Variants of a nanobody designed against ribosomal protein bS6

The target is bacterial small ribosomal subunit protein bS6: MTNLYEVLFIVPPTLTDDSYKELSDKIKSTIENKHESEIVKFEEWANRKLAYTINNHKNGKYYLLETKCSPTCIKEVELILSFEKTSVLRFLIDKIAEKKVAK

The starting nanobody, numbered sequentially along its chain: EVQLVESGGGVVQPGRSLRLSCAASGFDLGEYRMHWVRQAPGKGLEWIGNINAEGRTTYNPSLKSLVTISRDDSTNTLYLQMNSLRAEDTAIYYCARGFFLSEDFLFFLYWGKGTLVTVSS

Backbone model:
């Protein structure tokens, strides 16, 4: 069973390109190795409006991941983000409730 | 493109009720967490509440008895019902799509232009 998820994570602006590539490749491979999983969107989010500052995060880089994957898969992504204490300042995950569409 | 358009604002007398609407396009608003926020003149943003994709509502405790958030998935419209309006409820009201961790940590990806509500005493 797969669900659609939306993930926002924030990295320090000083994160090196190599460190970011390592993090993003790990997330991508985790999802792409799962049957029936897909990455719908994985991009830097530039239009930032509001968040309270935690670890000076308003100076951070924001990334938006939209992915279709299993609940187990999203838990693995959550673990990756939670273990990256120096590379990930904060993250937020929401489940998107896909609605039935009559065809 | 994602677009949110608030409407229903205007001048109302204290004690009256008002329902604001937010028309969404470019996405199905019932699939995402949606928020109402407001900004009174000269003040910062105040979060009013949200409704998640499953329909569960969460409200600012100071406003909980005065407001109700609902949606109509068939018209892709979000609503804010406000009761017993007071002068301090004068503000620009925005709907937003975004994340929620707590009242102190939330992030809005998309915003409307807002609709002005003036409570005239």
């Amino acid at each position: 069973m797969t669900n659609l998820y939306e993930v926002l994570f924030i990295v320090p602006p000083t994160l090196t390109d190599d460190s970011y590539k390592e993090l993003s490749d790990k997330i991508k491979s985790t999802i792409e190795n799962k049957h029936e999983s897909e990455i719908v969107k994985f991009e830097e989010w530039a239009n930032r409006k509001l968040a309270y500052t935690i670890n000076n995060h308003k100076n951070g880089k924001y990334y938006l991941l939209e992915t279709k994957c299993s609940p187990t898969c999203i838990k693995e992504v959550e673990l990756i983000l939670s273990f990256e204490k120096t590379s990930v300042l904060r993250f937020l995950i929401d489940k998107i409730a896909e609605k039935k569409v009559a065809k | 493109e994602v677009q949110l358009v608030e409407s229903g604002g205007g001048v109302v007398q204290p004690g009256r009720s008002l329902r604001l609407s937010c028309a969404a396009s470019g996405f199905d608003l019932g699939e995402y967490r949606m928020h109402w926020v407001r900004q009174a003149p000269g003040k910062g943003l105040e979060w009013i509440g949200n409704i998640n994709a499953e329909g569960r509502t969460t409200y600012n405790p100071s406003l909980k008895s005065l407001v109700t958030i609902s949606r109509d998935d068939s018209t892709n419209t979000l609503y804010l019902q406000m009761n017993s309006l007071r002068a301090e409820d004068t503000a620009i009201y925005y709907c937003a799509r975004g994340f929620f961790l707590s009242e102190d940590f939330l992030f809005f990806l998309y915003w409307g232009k807002g609709t002005l509500v003036t409570v005239s005493s």

All structures and binding effects described here are predicted by computer, and none has been measured.

1. Binder D28, in CDR1, rests against target K99. Is it true that D28W would leave binding unaffected? Yes, predicted binding is essentially unchanged, and the starting design remains the current lead. The tryptophan finds no lasting partner, which suggests that the contact with K99 contributes little.

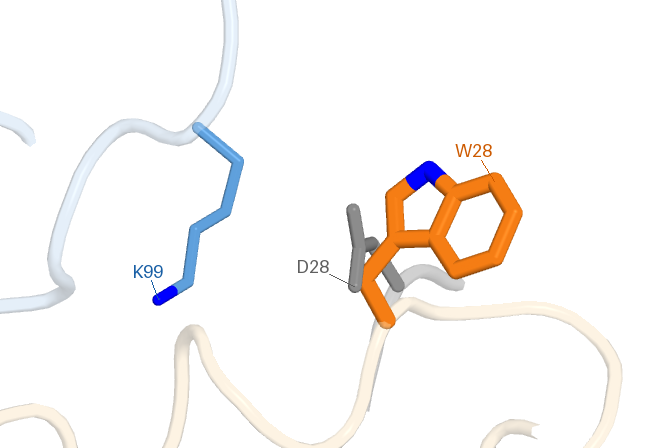
D28W beside target K99, with the old side chain in gray, the new one in orange and the target in blue. The close-ups each come from a single predicted structure, whose polar contacts are dashed; the text goes by what most predictions agree on, which may be fewer bonds.

2. Binder E31, in CDR1, touches target A97, E98 and K99, with hydrogen bonds to the A97 and K99 backbone. Does binding rise after E31S? Yes, it is predicted to rise, and this variant becomes the current lead. Serine keeps the backbone-to-backbone bond with A97 and adds a second bond to that backbone. A short polar side chain seems to suit this loop.

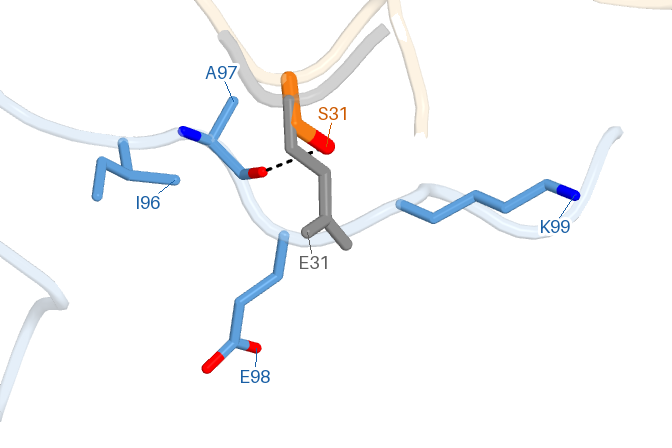
E31S with target I96, A97, E98 and K99.

3. Binder F99, in CDR3, lies across target strand residues E6, V7, L8, L64, L92, I93 and D94. Is F99I enhancing, neutral or detrimental for affinity? Detrimental, by prediction. Isoleucine reaches only E6, L8 and L92. Although hydrophobic, it probably cannot cover the strands as a flat ring does.

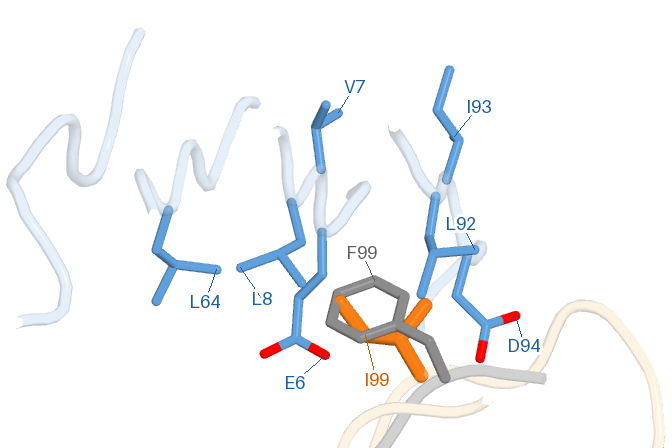
F99I with target E6, V7, L8, L64, L92, I93 and D94.

4. In the binder's CDR3, F107 touches target L8, W45, L50, T53 and Y62, while L109 touches target W45 and L64. Does F107W/L109V outperform the current lead? No, it is predicted to bind far worse. The binder shifts, with W107 against target L8, Y62 and L92, and V109 against W45 alone. The larger ring, the shorter valine or both may spoil the fit.

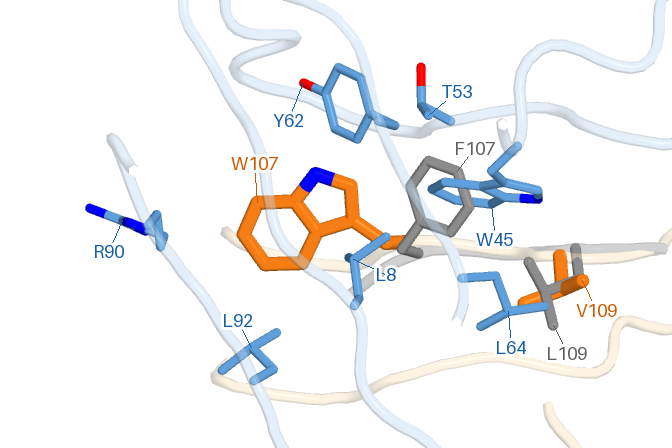
F107W/L109V with target L8, W45, Y62, L64 and L92.

5. Binder L106 meets target I54, and binder L109 meets target W45 and L64. Does L106M/L109R reduce the binder's hold? Yes, the modelled hold is reduced. Methionine moves to target Y52. Arginine keeps both contacts and forms salt bridges with target E6, E43 and E66, but lies near the positive target K41. That repulsion, and binder F99 losing target V7 and L64, may outweigh the bridges, though neither mutation is tested alone.

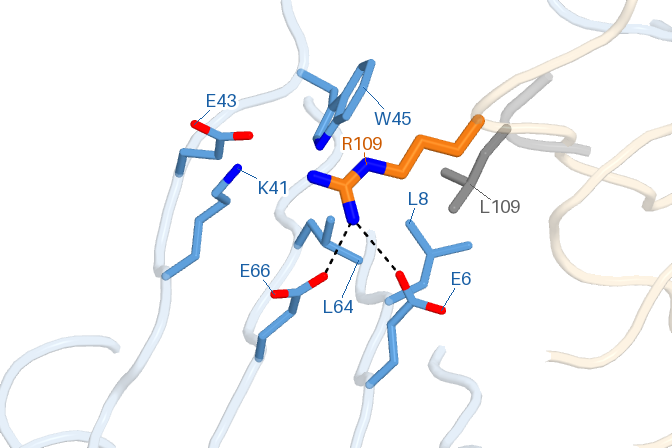
L109R with target E6, K41, E43, W45, L64 and E66.

6. Binder F99 covers the strands, and F105, also in CDR3, touches target T53, H57, R90 and L92. What happens to binding with F99Y/F105W? It is expected to deteriorate. In a shifted pose, tyrosine hydrogen-bonds to target E6 but loses V7, L64 and I93, while tryptophan meets target I10, N59, Y62, L89 and R90. Extra bulk at either position could be unseating the loop.

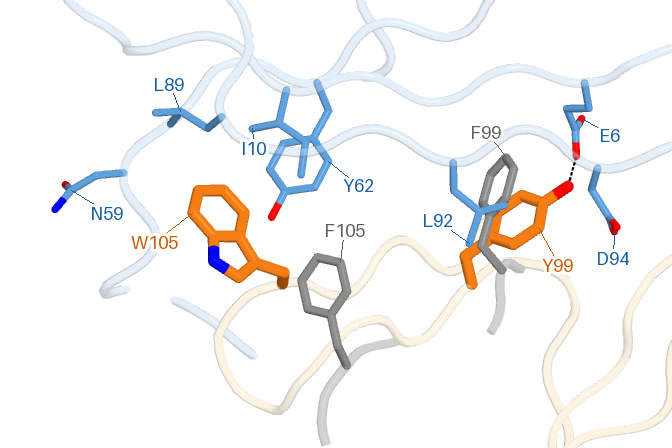
F99Y/F105W with target E6, I10, N59, Y62, L89, L92 and D94.

7. Binder F99 spans the patch around target L8 and L92. Would F99A leave binding unaffected? No, predicted binding drops. Alanine only grazes L92, and the binder moves so that its F100 meets L8 and L92. The neighbouring ring is apparently an incomplete substitute.

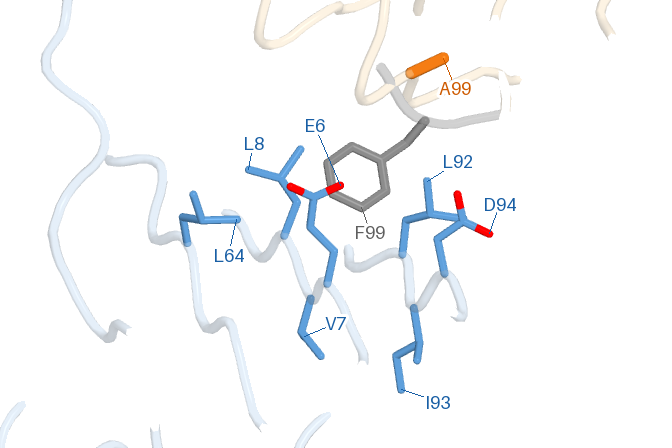
F99A with target E6, V7, L8, L64, L92, I93 and D94.

8. Binder F105 sits against target T53, H57, R90 and L92. Does binding rise after F105E? Yes, computed binding rises, and the current lead now carries E31S/F105E. Glutamate forms a salt bridge with R90, and the pose shifts, moving binder framework residue L45 from target Y52 to I54. Pairing with the arginine's charge seems more useful than laying a ring against it.

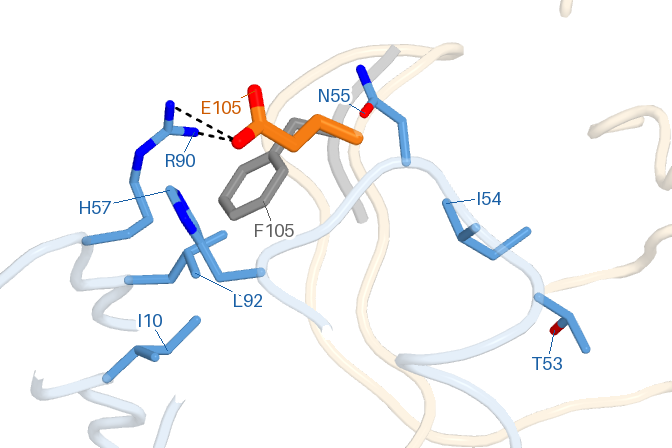
F105E with target T53, I54, H57, R90 and L92.

9. Binder F107 now contacts target L8, I10, N56, Y62 and L92. Is F107L enhancing, neutral or detrimental? The predicted effect is neutral, and the current lead keeps F107. Leucine retains L8 and Y62, so these may be the contacts that matter, and they do not seem to require a ring.

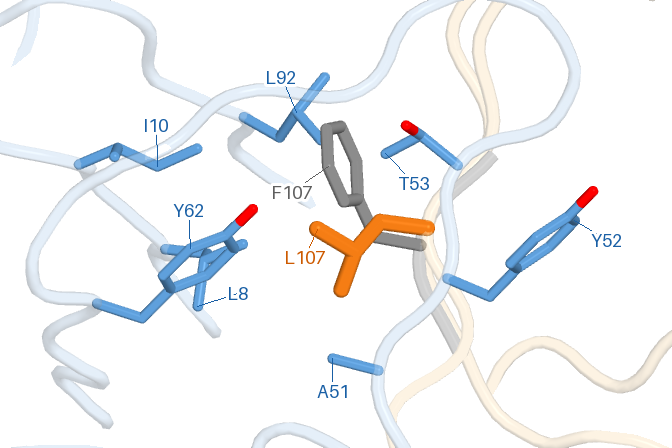
F107L with target L8, I10, Y62 and L92.

10. Binder E105 pairs with target R90, and binder L106 leans on target I54. Does E105D/L106Y outperform the current lead? Yes, it is predicted to bind better, and both mutations are carried forward. Aspartate keeps the salt bridge, tyrosine makes no consistent target contact, and binder F99 regains target I93. These contacts do not reveal which mutation helps.

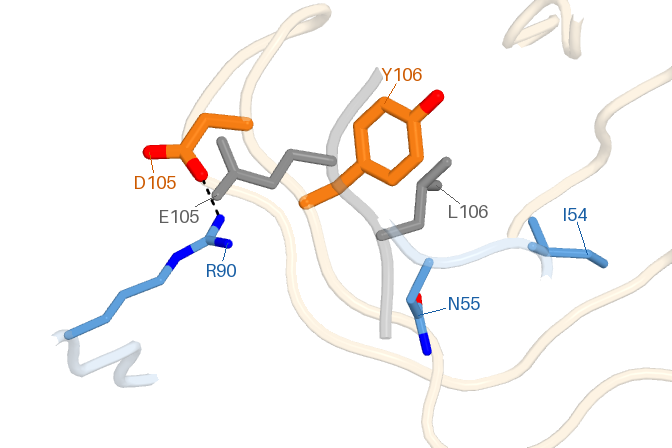
E105D/L106Y with target I54, N55 and R90.

11. Binder S31 hydrogen-bonds to the backbone of target A97. Does S31H loosen the binder's hold? Yes, the predicted hold weakens. Histidine keeps the backbone-to-backbone bond and touches target A97 and K99, but serine's side-chain bond is gone and binder D28 loses K99. As with glutamate, broader contact appears not to replace a well-placed hydroxyl.

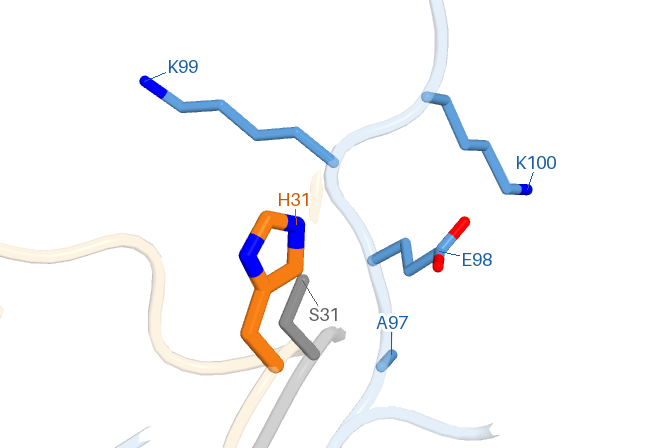
S31H with target A97, E98, K99 and K100.

12. Binder D105 forms a salt bridge with target R90. What happens to binding with D105E? It is predicted to stay level, so the current lead keeps D105. Glutamate makes the same bridge. Since either acid serves, the gain in variant 10 probably comes from L106Y, for reasons the contacts leave unexplained.

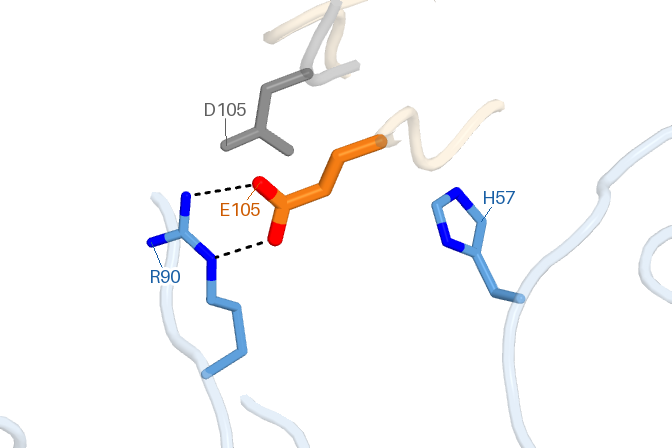
D105E with target H57 and R90.

13. Binder G98, in CDR3, only brushes target D94. Is it true that G98H would leave binding unaffected? No, predicted binding drops sharply. No reliable bound arrangement emerges, so there are no new contacts to interpret. Glycine may be needed because space is tight, or because the loop takes a shape that other residues resist.

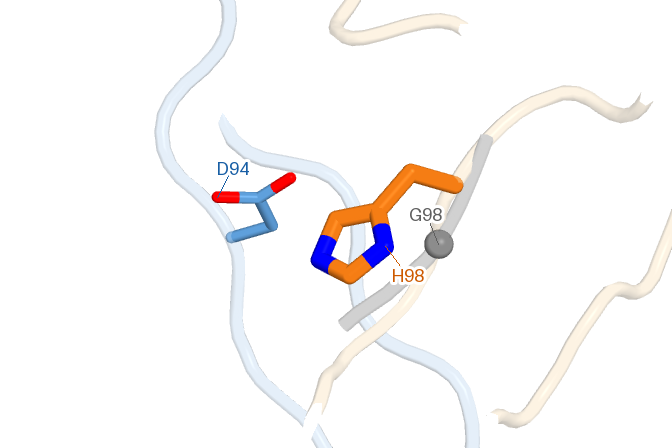
G98H with target D94.

14. Binder F99 now touches target E6, V7, L8, L92, I93 and D94. Does binding rise after F99W? No, it is predicted to fall. Tryptophan keeps all of these except V7, so the contacts explain little. With smaller and larger replacements both faring worse, the site seems matched to phenylalanine's size and shape.

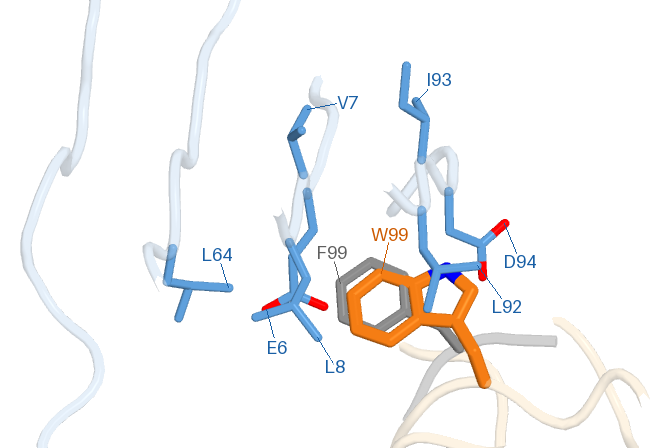
F99W with target E6, V7, L8, L64, L92, I93 and D94.

15. In the binder's CDR1, G30 grazes target A97 and R33 forms a salt bridge with target D94. Is G30F/R33N enhancing, neutral or detrimental? It is detrimental to computed affinity. Phenylalanine still hardly reaches A97, and asparagine hydrogen-bonds to D94. Losing the charge pair is a plausible cause, but replacing the glycine could also disturb the loop.

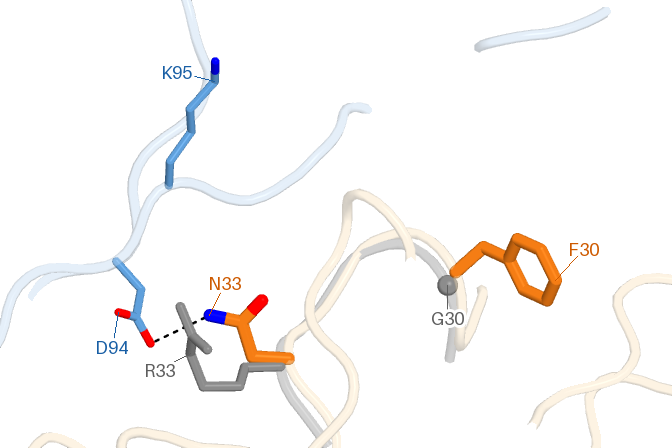
G30F/R33N with target D94 and K95.

16. Binder D28 touches target K99, and binder G98 lies just within reach of target D94. Does D28T/G98L outperform the current lead? No, it is predicted to underperform by a wide margin. Threonine keeps the K99 contact, while leucine meets target E6, the pose shifts, and binder F99 loses target E6 and L8. The earlier single mutations point toward bulk at position 98, though this pair does not isolate it.

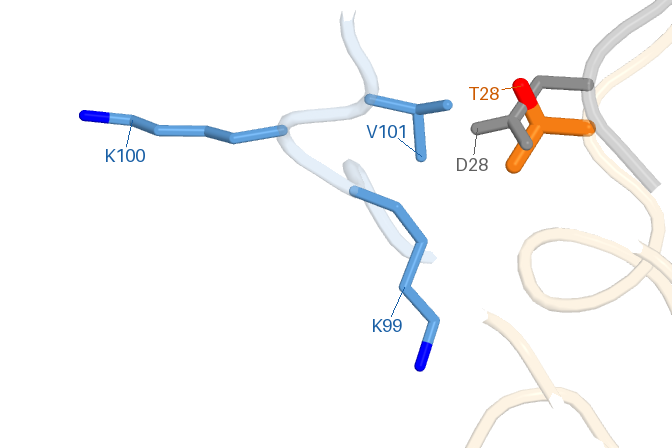
D28T with target K99, K100 and V101.

17. Binder D105 is paired with target R90. Does D105F reduce the binder's hold? Yes, the modelled hold is reduced. The ring lies against target R90 and L92 but cannot form a salt bridge, and binder F99 loses target I93. This mirrors variant 8 and supports a preference for negative charge here.

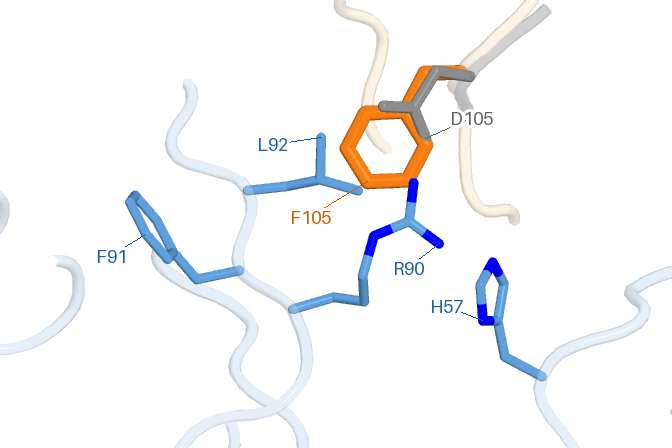
D105F with target H57, R90, F91 and L92.

18. Binder F108, in CDR3, presses on target I54, and its backbone hydrogen-bonds to target N55. What happens to binding with F108N? It is predicted to deteriorate greatly. Asparagine only skims N55. Farther away, binder A53 loses target I96, and binder E54 loses its salt bridge with target K95. A small polar side chain probably cannot cover the hydrophobic I54, which may loosen the wider interface.

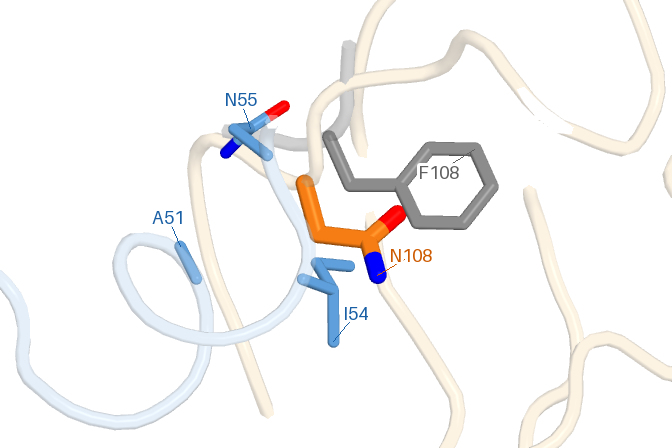
F108N with target A51, I54 and N55.

The best design overall is variant 10, which differs from the start by E31S/F105D/L106Y. It is predicted to bind far better than the starting nanobody, with moderate confidence in the modelled interface.

Its sequence is: EVQLVESGGGVVQPGRSLRLSCAASGFDLGSYRMHWVRQAPGKGLEWIGNINAEGRTTYNPSLKSLVTISRDDSTNTLYLQMNSLRAEDTAIYYCARGFFLSEDDYFFLYWGKGTLVTVSS

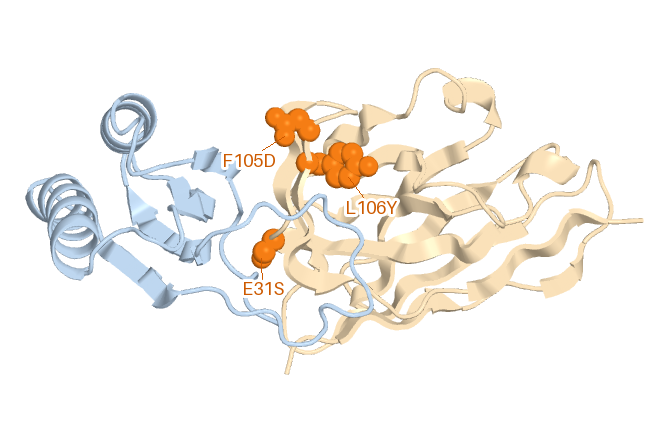
The whole final complex, with the target in pale blue, the binder in pale orange and the side chains that differ from the start as orange spheres.

Against bS6, the predictions favor a CDR3 that lays well-fitted hydrophobic side chains over the strands and nearby loop. Binder position 99 does best with phenylalanine over target L8 and L92, and binder F108 covers target I54 together with the framework. Position 107 accepts phenylalanine or leucine against target L8 and Y62, while binder L109 sits on target W45 and L64.

Around this core, the predictions favor specific polar partners: either acid at binder position 105 for target R90, serine at 31 for the backbone of target A97, and probably arginine at 33 for target D94. Tyrosine at 106 appears helpful despite having no consistent contact, and position 28 looks tolerant.

The predictions argue against putting bulk in place of binder G98, resizing F99, making F108 small and polar, or placing a larger side chain at 31. They also advise caution with valine or arginine at 109 and tryptophan at 107, although each of these appears only alongside another mutation.